Edits to a minibinder against an Actinomycetes 2'-5' RNA ligase

The target was a 2'-5' RNA ligase from Actinomycetes.

Target sequence: MTADASASFVSGQTALVVPVPEAEPAVRAWRDRFDPAARAGVPAHVTVLFPFLPEPLVDAGTRAALDEIFGSHPSFDVRFEDCGRFPGLLYLAPAPDAPFRRLTEAVVARWPEAPPYGGKYEPHPHLTVAQSHDDTLLDEAEADIRTGLPFSARVSKVDLVAYTGTDWQHRTSFALR

Starting binder sequence: PKFTKKEWAYFRLFNELQFEYMEELAEAGDNEEKRKEIEEMFEEMKKFFNEEFEKIYERAAKR

A model of the two together, with the target as the first chain:
Amino acid sequence: MTADASASFVSGQTALVVPVPEAEPAVRAWRDRFDPAARAGVPAHVTVLFPFLPEPLVDAGTRAALDEIFGSHPSFDVRFEDCGRFPGLLYLAPAPDAPFRRLTEAVVARWPEAPPYGGKYEPHPHLTVAQSHDDTLLDEAEADIRTGLPFSARVSKVDLVAYTGTDWQHRTSFALR
Amino acid sequence: PKFTKKEWAYFRLFNELQFEYMEELAEAGDNEEKRKEIEEMFEEMKKFFNEEFEKIYERAAKR
Repeated sequence: MTADASASFVSGQTALVVPVPEAEPAVRAWRDRFDPAARAGVPAHVTVLFPFLPEPLVDAGTRAALDEIFGSHPSFDVRFEDCGRFPGLLYLAPAPDAPFRRLTEAVVARWPEAPPYGGKYEPHPHLTVAQSHDDTLLDEAEADIRTGLPFSARVSKVDLVAYTGTDWQHRTSFALR
Repeated sequence: PKFTKKEWAYFRLFNELQFEYMEELAEAGDNEEKRKEIEEMFEEMKKFFNEEFEKIYERAAKR
């Protein structure tokens, strides 16, 4: 089973994600097969922060702070026109990406103990389509995905999701201004 | 927060190992033998941390 990145999630992990339902027609079939997050129940999204705090620490005070932080940021429009690659990963690039980076920066400033990607990588807003060590497969996915580009989306909320040990489940939505 | 510093260290360490695992898989590419070794090692680590996290959650619920 080469979809083993989904096997890396553990119970109690949380994430802050922006859902992008407008992407689903173009990306859903590829994500269901080749994106561990999708197989674990996360719809098409741009990650704001993963991992966030362990779920038992996300209490009412933390949720209130998140609500205040995200509520101080304006809703915004984003366009997906291009694909990008990390090693073994095909993604859609949002334009502009700065509003996503500002959301990440605001959360990290408040909870520096939850650095982006465990401190391994700098944030680079993206919508994952497929993960595979097979570049030919990623090329096929990209060619298919491009028939559904460009599309636009309205970002008006950030969702808190938590891993239960078997899947990611929604916990709370936080509205942008 | 309800977690001790040691409990926090378990979460921080697991997060670092999780991303190292993904990096090692990417570096292994289509080398099936190496990928299997990496996957098996991470599965053992994951089992250990899942057990420790369950203990941590139980202690935190009692606080």

All structures, and all judgments of whether an edit strengthened, weakened or maintained binding, were computed rather than measured.

(1) F11Y, in the binder's first helix, left predicted binding essentially unchanged. Tyr11 kept the contact of Phe11 with target Pro54, and its hydroxyl added a hydrogen bond to the backbone of target Phe52. Binder Gln18 gained contact with target Phe50, but binder Phe19 lost target Gly118 and Tyr121, perhaps offsetting the gains. The starting design remained the current lead.

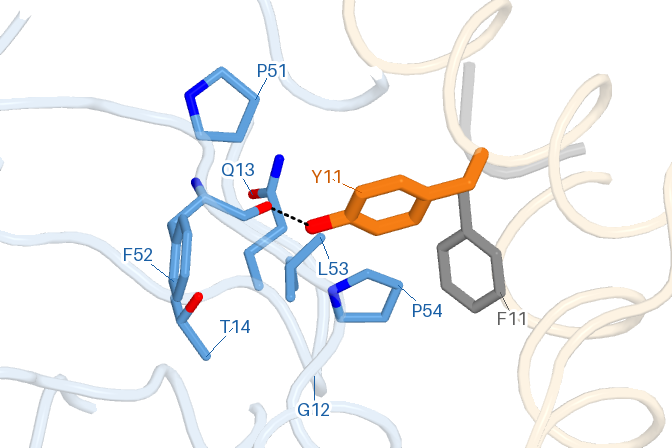
F11Y beside target Phe52 and Pro54, with the old side chain gray, the new one orange and target residues blue. The close-ups each come from a single predicted structure, whose polar contacts are dashed; a bond that most other predictions lack is treated as absent in the text.

(2) F3Y with F19P ranked far worse and was dropped. Binder Phe3, in a loop, had rested on target Pro54, Pro56 and Leu57, and binder Phe19 on a patch including target Phe50, Pro51 and Tyr117. The variant could not be placed reliably. Proline removed a ring and may have distorted the first helix, although either edit could have been harmful.

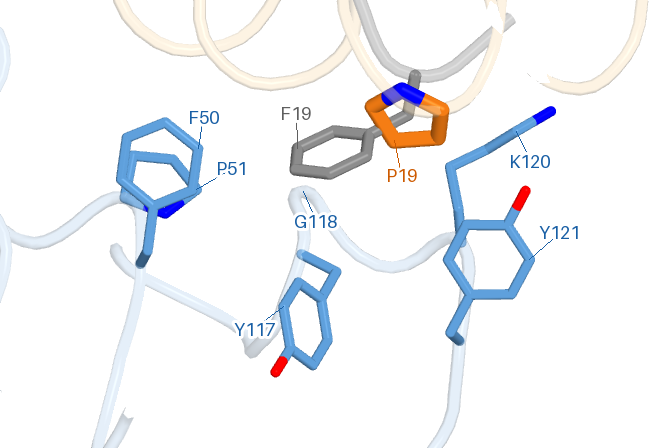
F19P near target Phe50, Pro51 and Tyr117, with the variant laid onto the earlier design's pose.

(3) N15M with R35L greatly reduced predicted binding and was discarded. Binder Asn15 had hydrogen-bonded to target Gln13 and touched target Pro51, while Arg35, in the binder's second helix, had only grazed target His133. No dependable complex emerged, so the loss of Asn15's polar amide was only a possible explanation.

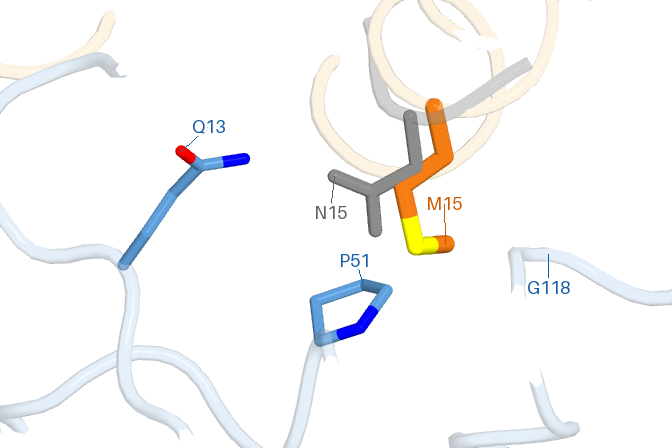
N15M with target Gln13, Pro51 and Gly118.

(4) K46R, in the second helix, ranked better and became the current lead. Lys46 had touched target Ala7 and Val10 and hydrogen-bonded to the Ala7 backbone. Arg46 lay along target Ala7, Ser8 and Phe9 and bonded to the Phe9 backbone, suggesting that its broad guanidinium group suited this loop. Binder Asn50 also gained a bond to the backbone of target Ser11, although binder Trp8 lost target Glu113 and binder Gln18 lost contacts with target Ser8.

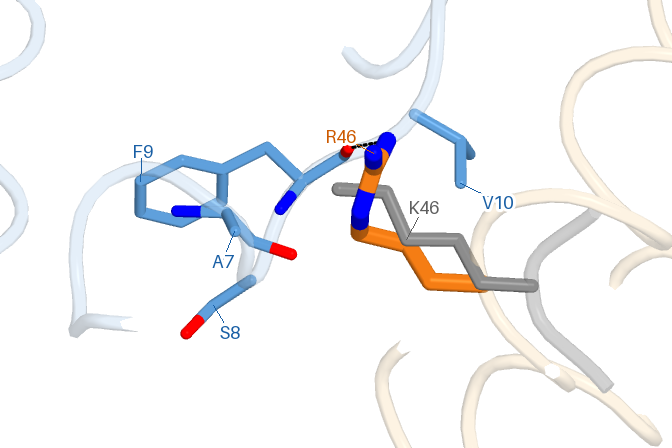
K46R beside target Ala7, Ser8, Phe9 and Val10.

(5) The combination of E16D, F42M, N50Y and E54M was far inferior by the score and was not kept. Binder Phe42 had touched target Ser8, and binder Asn50 had engaged target Val10 and Ser11; the two glutamates had made little or no contact. A bulky tyrosine may not have fitted in place of Asn50, but the variant's position was too uncertain to tell.

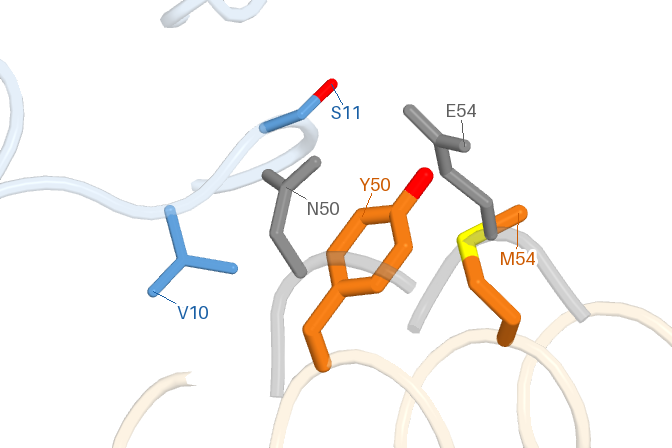
N50Y and E54M beside target Val10 and Ser11.

(6) A variant carrying F19R, E32R, F42L and E43M was expected to be a much weaker binder and was rejected. It lacked the rings that binder Phe19 had set against target Pro51 and Tyr117, and binder Phe42 against target Ser8. Since the replaced glutamates had scarcely engaged the target, lost aromatic packing was a plausible cause, though no trustworthy pose was available to support it.

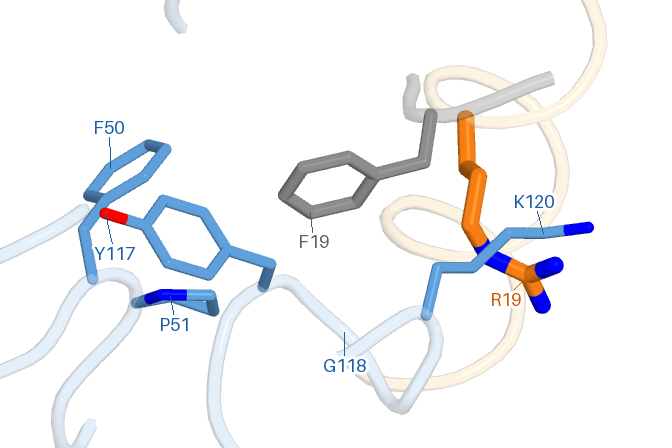
F19R near target Pro51 and Tyr117, with the variant superimposed on the earlier design's pose.

(7) F11M, N15E, D30Y and E40L together ranked worse, leaving the current lead in place. Binder Met11 and Glu15 still touched target Pro54 and Pro51, respectively, and position 40 stayed out of contact. Binder loop residue Asp30 had brushed target His133, whereas Tyr30 lay against target Phe34 and Leu137. Binder Arg12 also gained a hydrogen bond to the backbone of target Glu113. These contacts did not explain the decline.

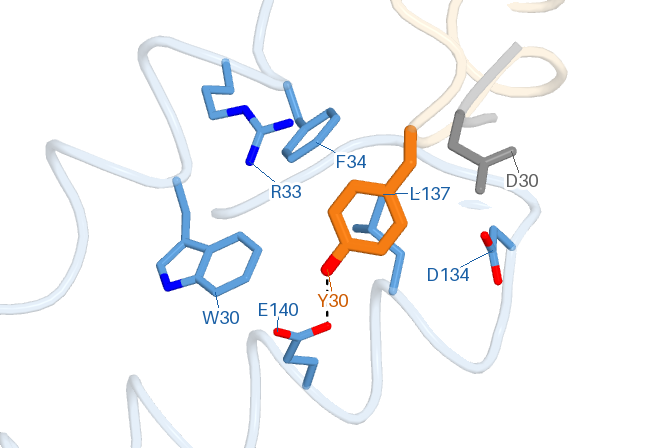
D30Y near target Phe34 and Leu137, with the old binder laid onto the new pose.

(8) F11Y with F14Y improved predicted binding, and both edits were carried forward. The rings kept their respective contacts with target Pro54 and Val10, while the hydroxyls bonded to the target backbone at Phe52 and Ser8. Binder Tyr11 also reached target Gln13 and Leu53, and binder Trp8 and Gln18 recovered the contacts lost in variant 4. F11Y alone had been neutral in the starting design, so the gain may have depended on Tyr14 or on the combination.

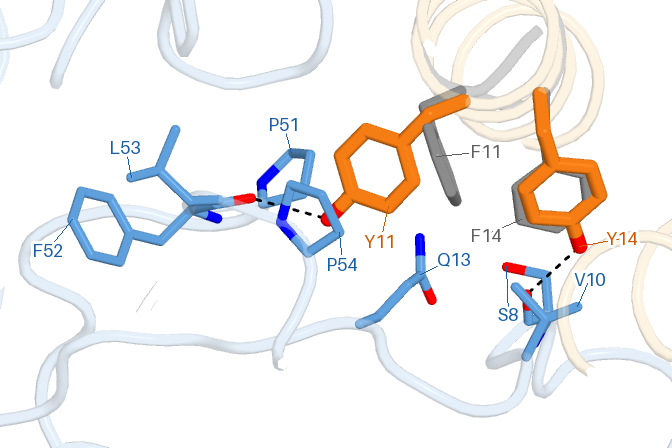
F11Y and F14Y with target Ser8, Val10, Phe52 and Pro54.

(9) R12Q with E23D, both in the first helix, was superior by the score and became the current lead. Arg12 had lacked a steady partner, whereas Gln12 hydrogen-bonded to the backbone of target Glu113. Asp23 preserved the salt bridge from Glu23 to target Lys120 and added packing and a hydrogen bond with target Tyr121, which also bonded to the backbone of binder Phe19. The shorter acid may have let the helix sit closer, but neither edit was tested alone.

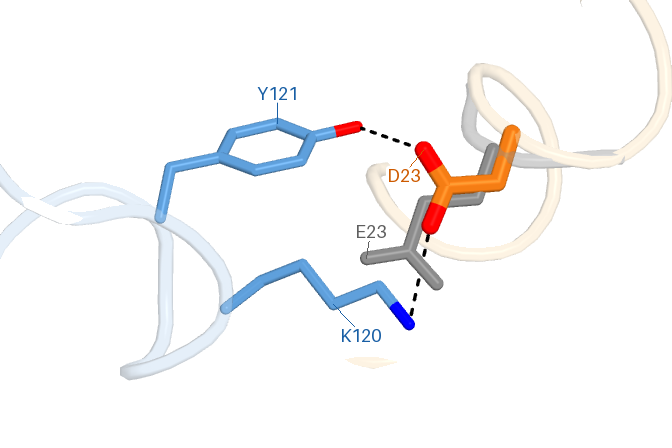
E23D beside target Lys120 and Tyr121.

(10) E16I ranked about the same and was not adopted. Glu16, in the binder's first helix, had made no lasting contact, and Ile16 only skimmed target Gly118, while binder Glu20 gained contact with target Lys120. The position seemed too peripheral for a nonpolar side chain to bury much surface.

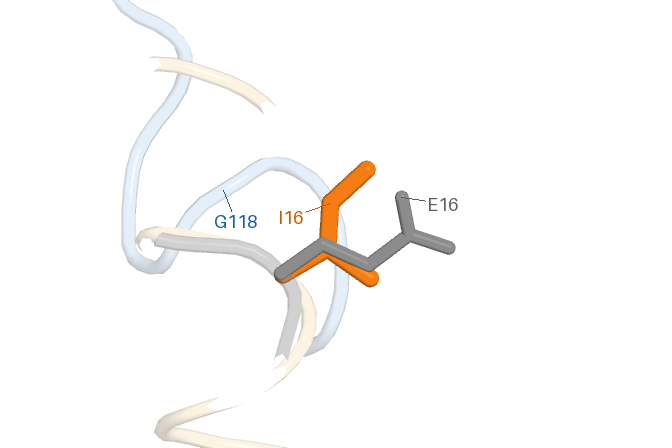
E16I near target Gly118.

(11) With Y11Q, R35H, E39S and R46M, predicted binding fell sharply, and the variant was set aside. No reliable arrangement was found. The edits removed the Tyr11 ring from target Leu53 and Pro54, and the Arg46 group that had bonded to the target backbone at Ala7 and Phe9. These losses probably mattered more than changing binder Arg35, which had touched target His133, or binder Glu39, which had just reached target Asp4.

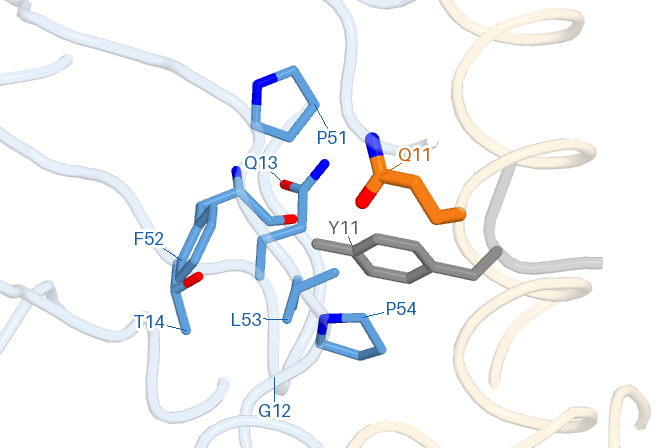
Y11Q near target Phe52, Leu53 and Pro54, with the variant laid onto the earlier design's pose.

(12) K6E, M22K, N50Q and F53L gave what was expected to be a stronger binder, and all four entered the current lead. Gln50 kept the contact of Asn50 with target Val10 and its bond to the target Ser11 backbone, and now also packed against Ser11. Leu53 covered Val10 as Phe53 had. Binder position 22 exchanged contact with target Ala5 for a glancing one with target Tyr121, and position 6 remained outside the interface. Binder Asp23 gained packing against target Lys120, while binder Gln18 lost its packing against target Ser8. Glutamine's longer reach may have helped, but its contribution was not isolated.

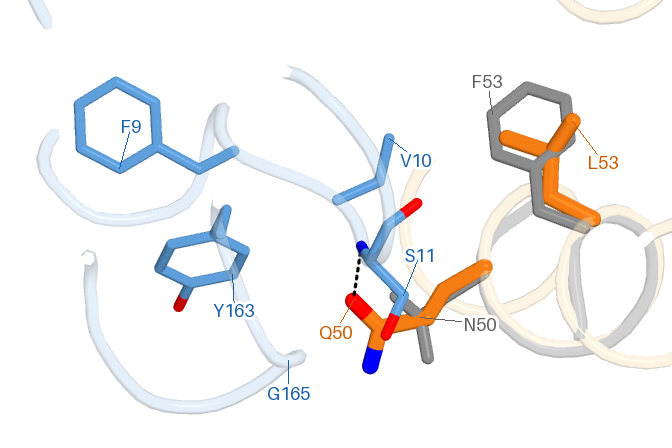
N50Q and F53L with target Val10, Ser11 and Tyr163.

(13) E43L with R46F ranked far worse and was discarded. Binder position 43 only grazed target Ala7 before and after. Phe46 still touched target Ser8, but lost the arginine's packing against target Ala7 and Val10 and could not donate its hydrogen bonds to the backbone. Binder Gln50 and Glu54 also lost their bonds to target Ser11. Although binder Tyr14 gained packing against Ser8, the second helix appeared to have loosened from this loop.

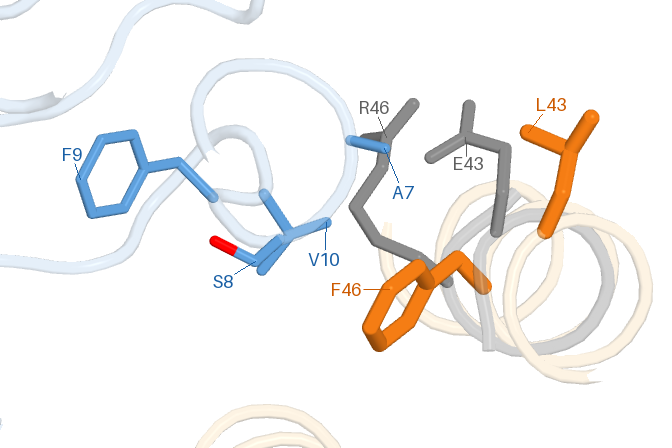
R46F and E43L beside target Ala7, Ser8, Phe9 and Val10.

(14) Q50L alone greatly reduced predicted binding and was rejected. Gln50 had lain against target Val10 and Ser11 and hydrogen-bonded to the Ser11 backbone. Leucine is similar in size but has no polar group, which suggested that the amide was important, although the variant could not be positioned with confidence.

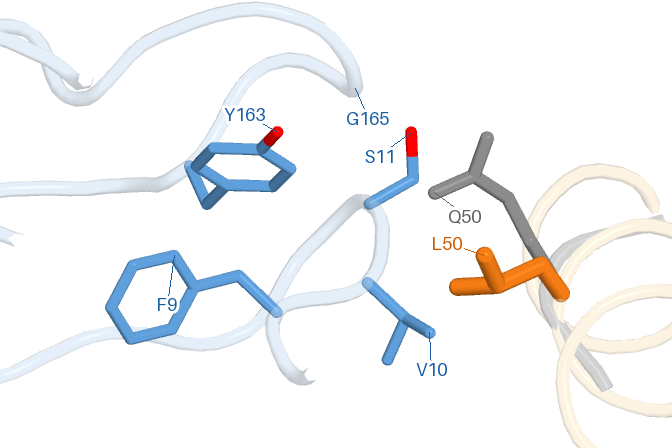
Q50L near target Val10 and Ser11, with the variant superimposed on the earlier design's pose.

(15) K22H with E54L was about equal by the score, so the current lead stood. His22 formed a hydrogen bond to target Ser8, whereas Lys22 had hardly met the target. Leu54 gave up the bond and close packing of Glu54 with target Ser11. Binder Lys2 and Gln18 gained packing against target Leu57 and Ser8, respectively, while binder Asp23 lost its packing against target Lys120. Gains and losses may have cancelled.

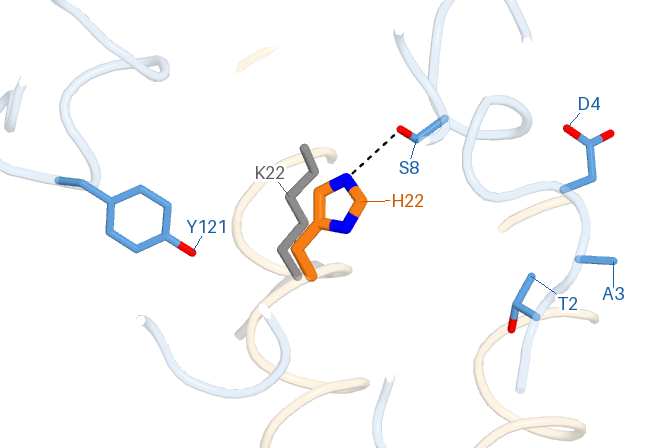
K22H with target Asp4, Ser8 and Tyr121.

(16) F3Y on its own was far inferior by the score and was dropped. Tyr3 touched target Pro54, Pro56 and Leu57 just as Phe3 had, so the local contacts did not explain the result. Elsewhere, binder Asp23 lost packing against target Lys120, and binder Glu54 lost its bond to target Ser11. An unpaired hydroxyl beside a nonpolar patch may have been costly, here and in variant 2.

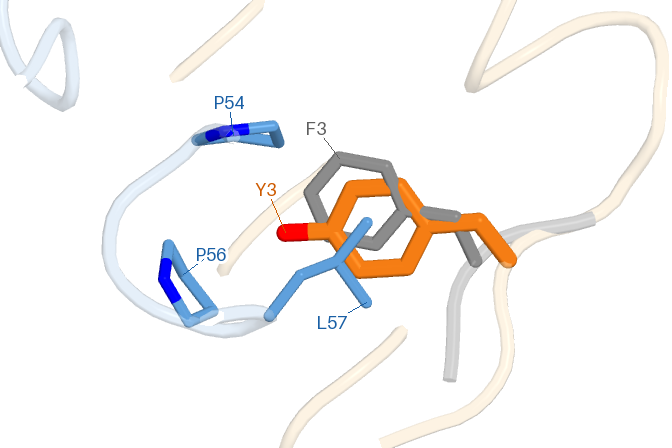
F3Y beside target Pro54, Pro56 and Leu57.

(17) Y11F with K22E was expected to be a far weaker binder and was not kept. The complex could not be modelled reliably. Phe11 lacked the hydroxyl that had bonded to the backbone of target Phe52, and Glu22 reversed a charge near target Tyr121. Phenylalanine and tyrosine had ranked alike in variant 1, so the hydroxyl could not simply be blamed; the charge reversal or the combination may have been responsible.

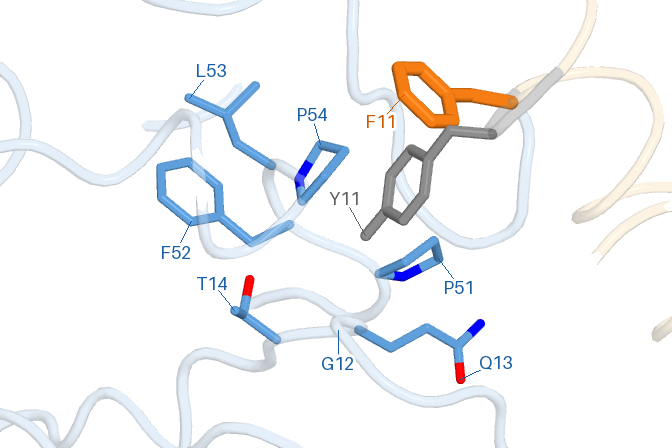
Y11F with target Gln13, Phe52, Leu53 and Pro54.

Variant 12 was the best design overall, ranking far better than the start, with a confidently predicted interface. It carried K6E, F11Y, R12Q, F14Y, M22K, E23D, K46R, N50Q and F53L.

Final binder sequence: PKFTKEEWAYYQLYNELQFEYKDELAEAGDNEEKRKEIEEMFEEMRKFFQEELEKIYERAAKR

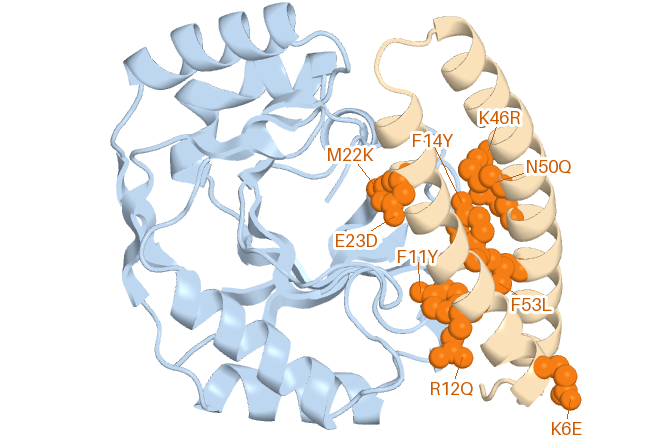
The whole final complex, with the target pale blue, the binder pale orange and side chains that differ from the start as orange spheres.

The predictions favored aromatic side chains over the target's nonpolar patches. Binder Phe3, Trp8 and Tyr11 surrounded target Pro54 and its neighboring leucines, while binder Phe19 met target Phe50, Pro51, Tyr117 and Tyr121. Tyrosine was favored as a pair at binder positions 11 and 14, where each hydroxyl reached the target backbone. Binder Gln12 and Asp23 were likewise favored together, supplying an amide for the backbone of target Glu113 and a short acid for target Lys120 and Tyr121.

Along the target loop from Ala7 to Ser11, the predictions favored hydrogen bonds to the backbone. The clearest evidence was for arginine at binder position 46 and an amide at position 50, with binder Tyr14, Gln18 and Tyr57 also bonding to this loop and a nonpolar residue at position 53 covering target Val10. The predictions argued against nonpolar replacements at binder positions 46 and 50, and against tyrosine at position 3. Variants that replaced binder Asn15, Phe19 or Phe42, or removed the ring at position 11, also ranked worse, though always alongside other edits.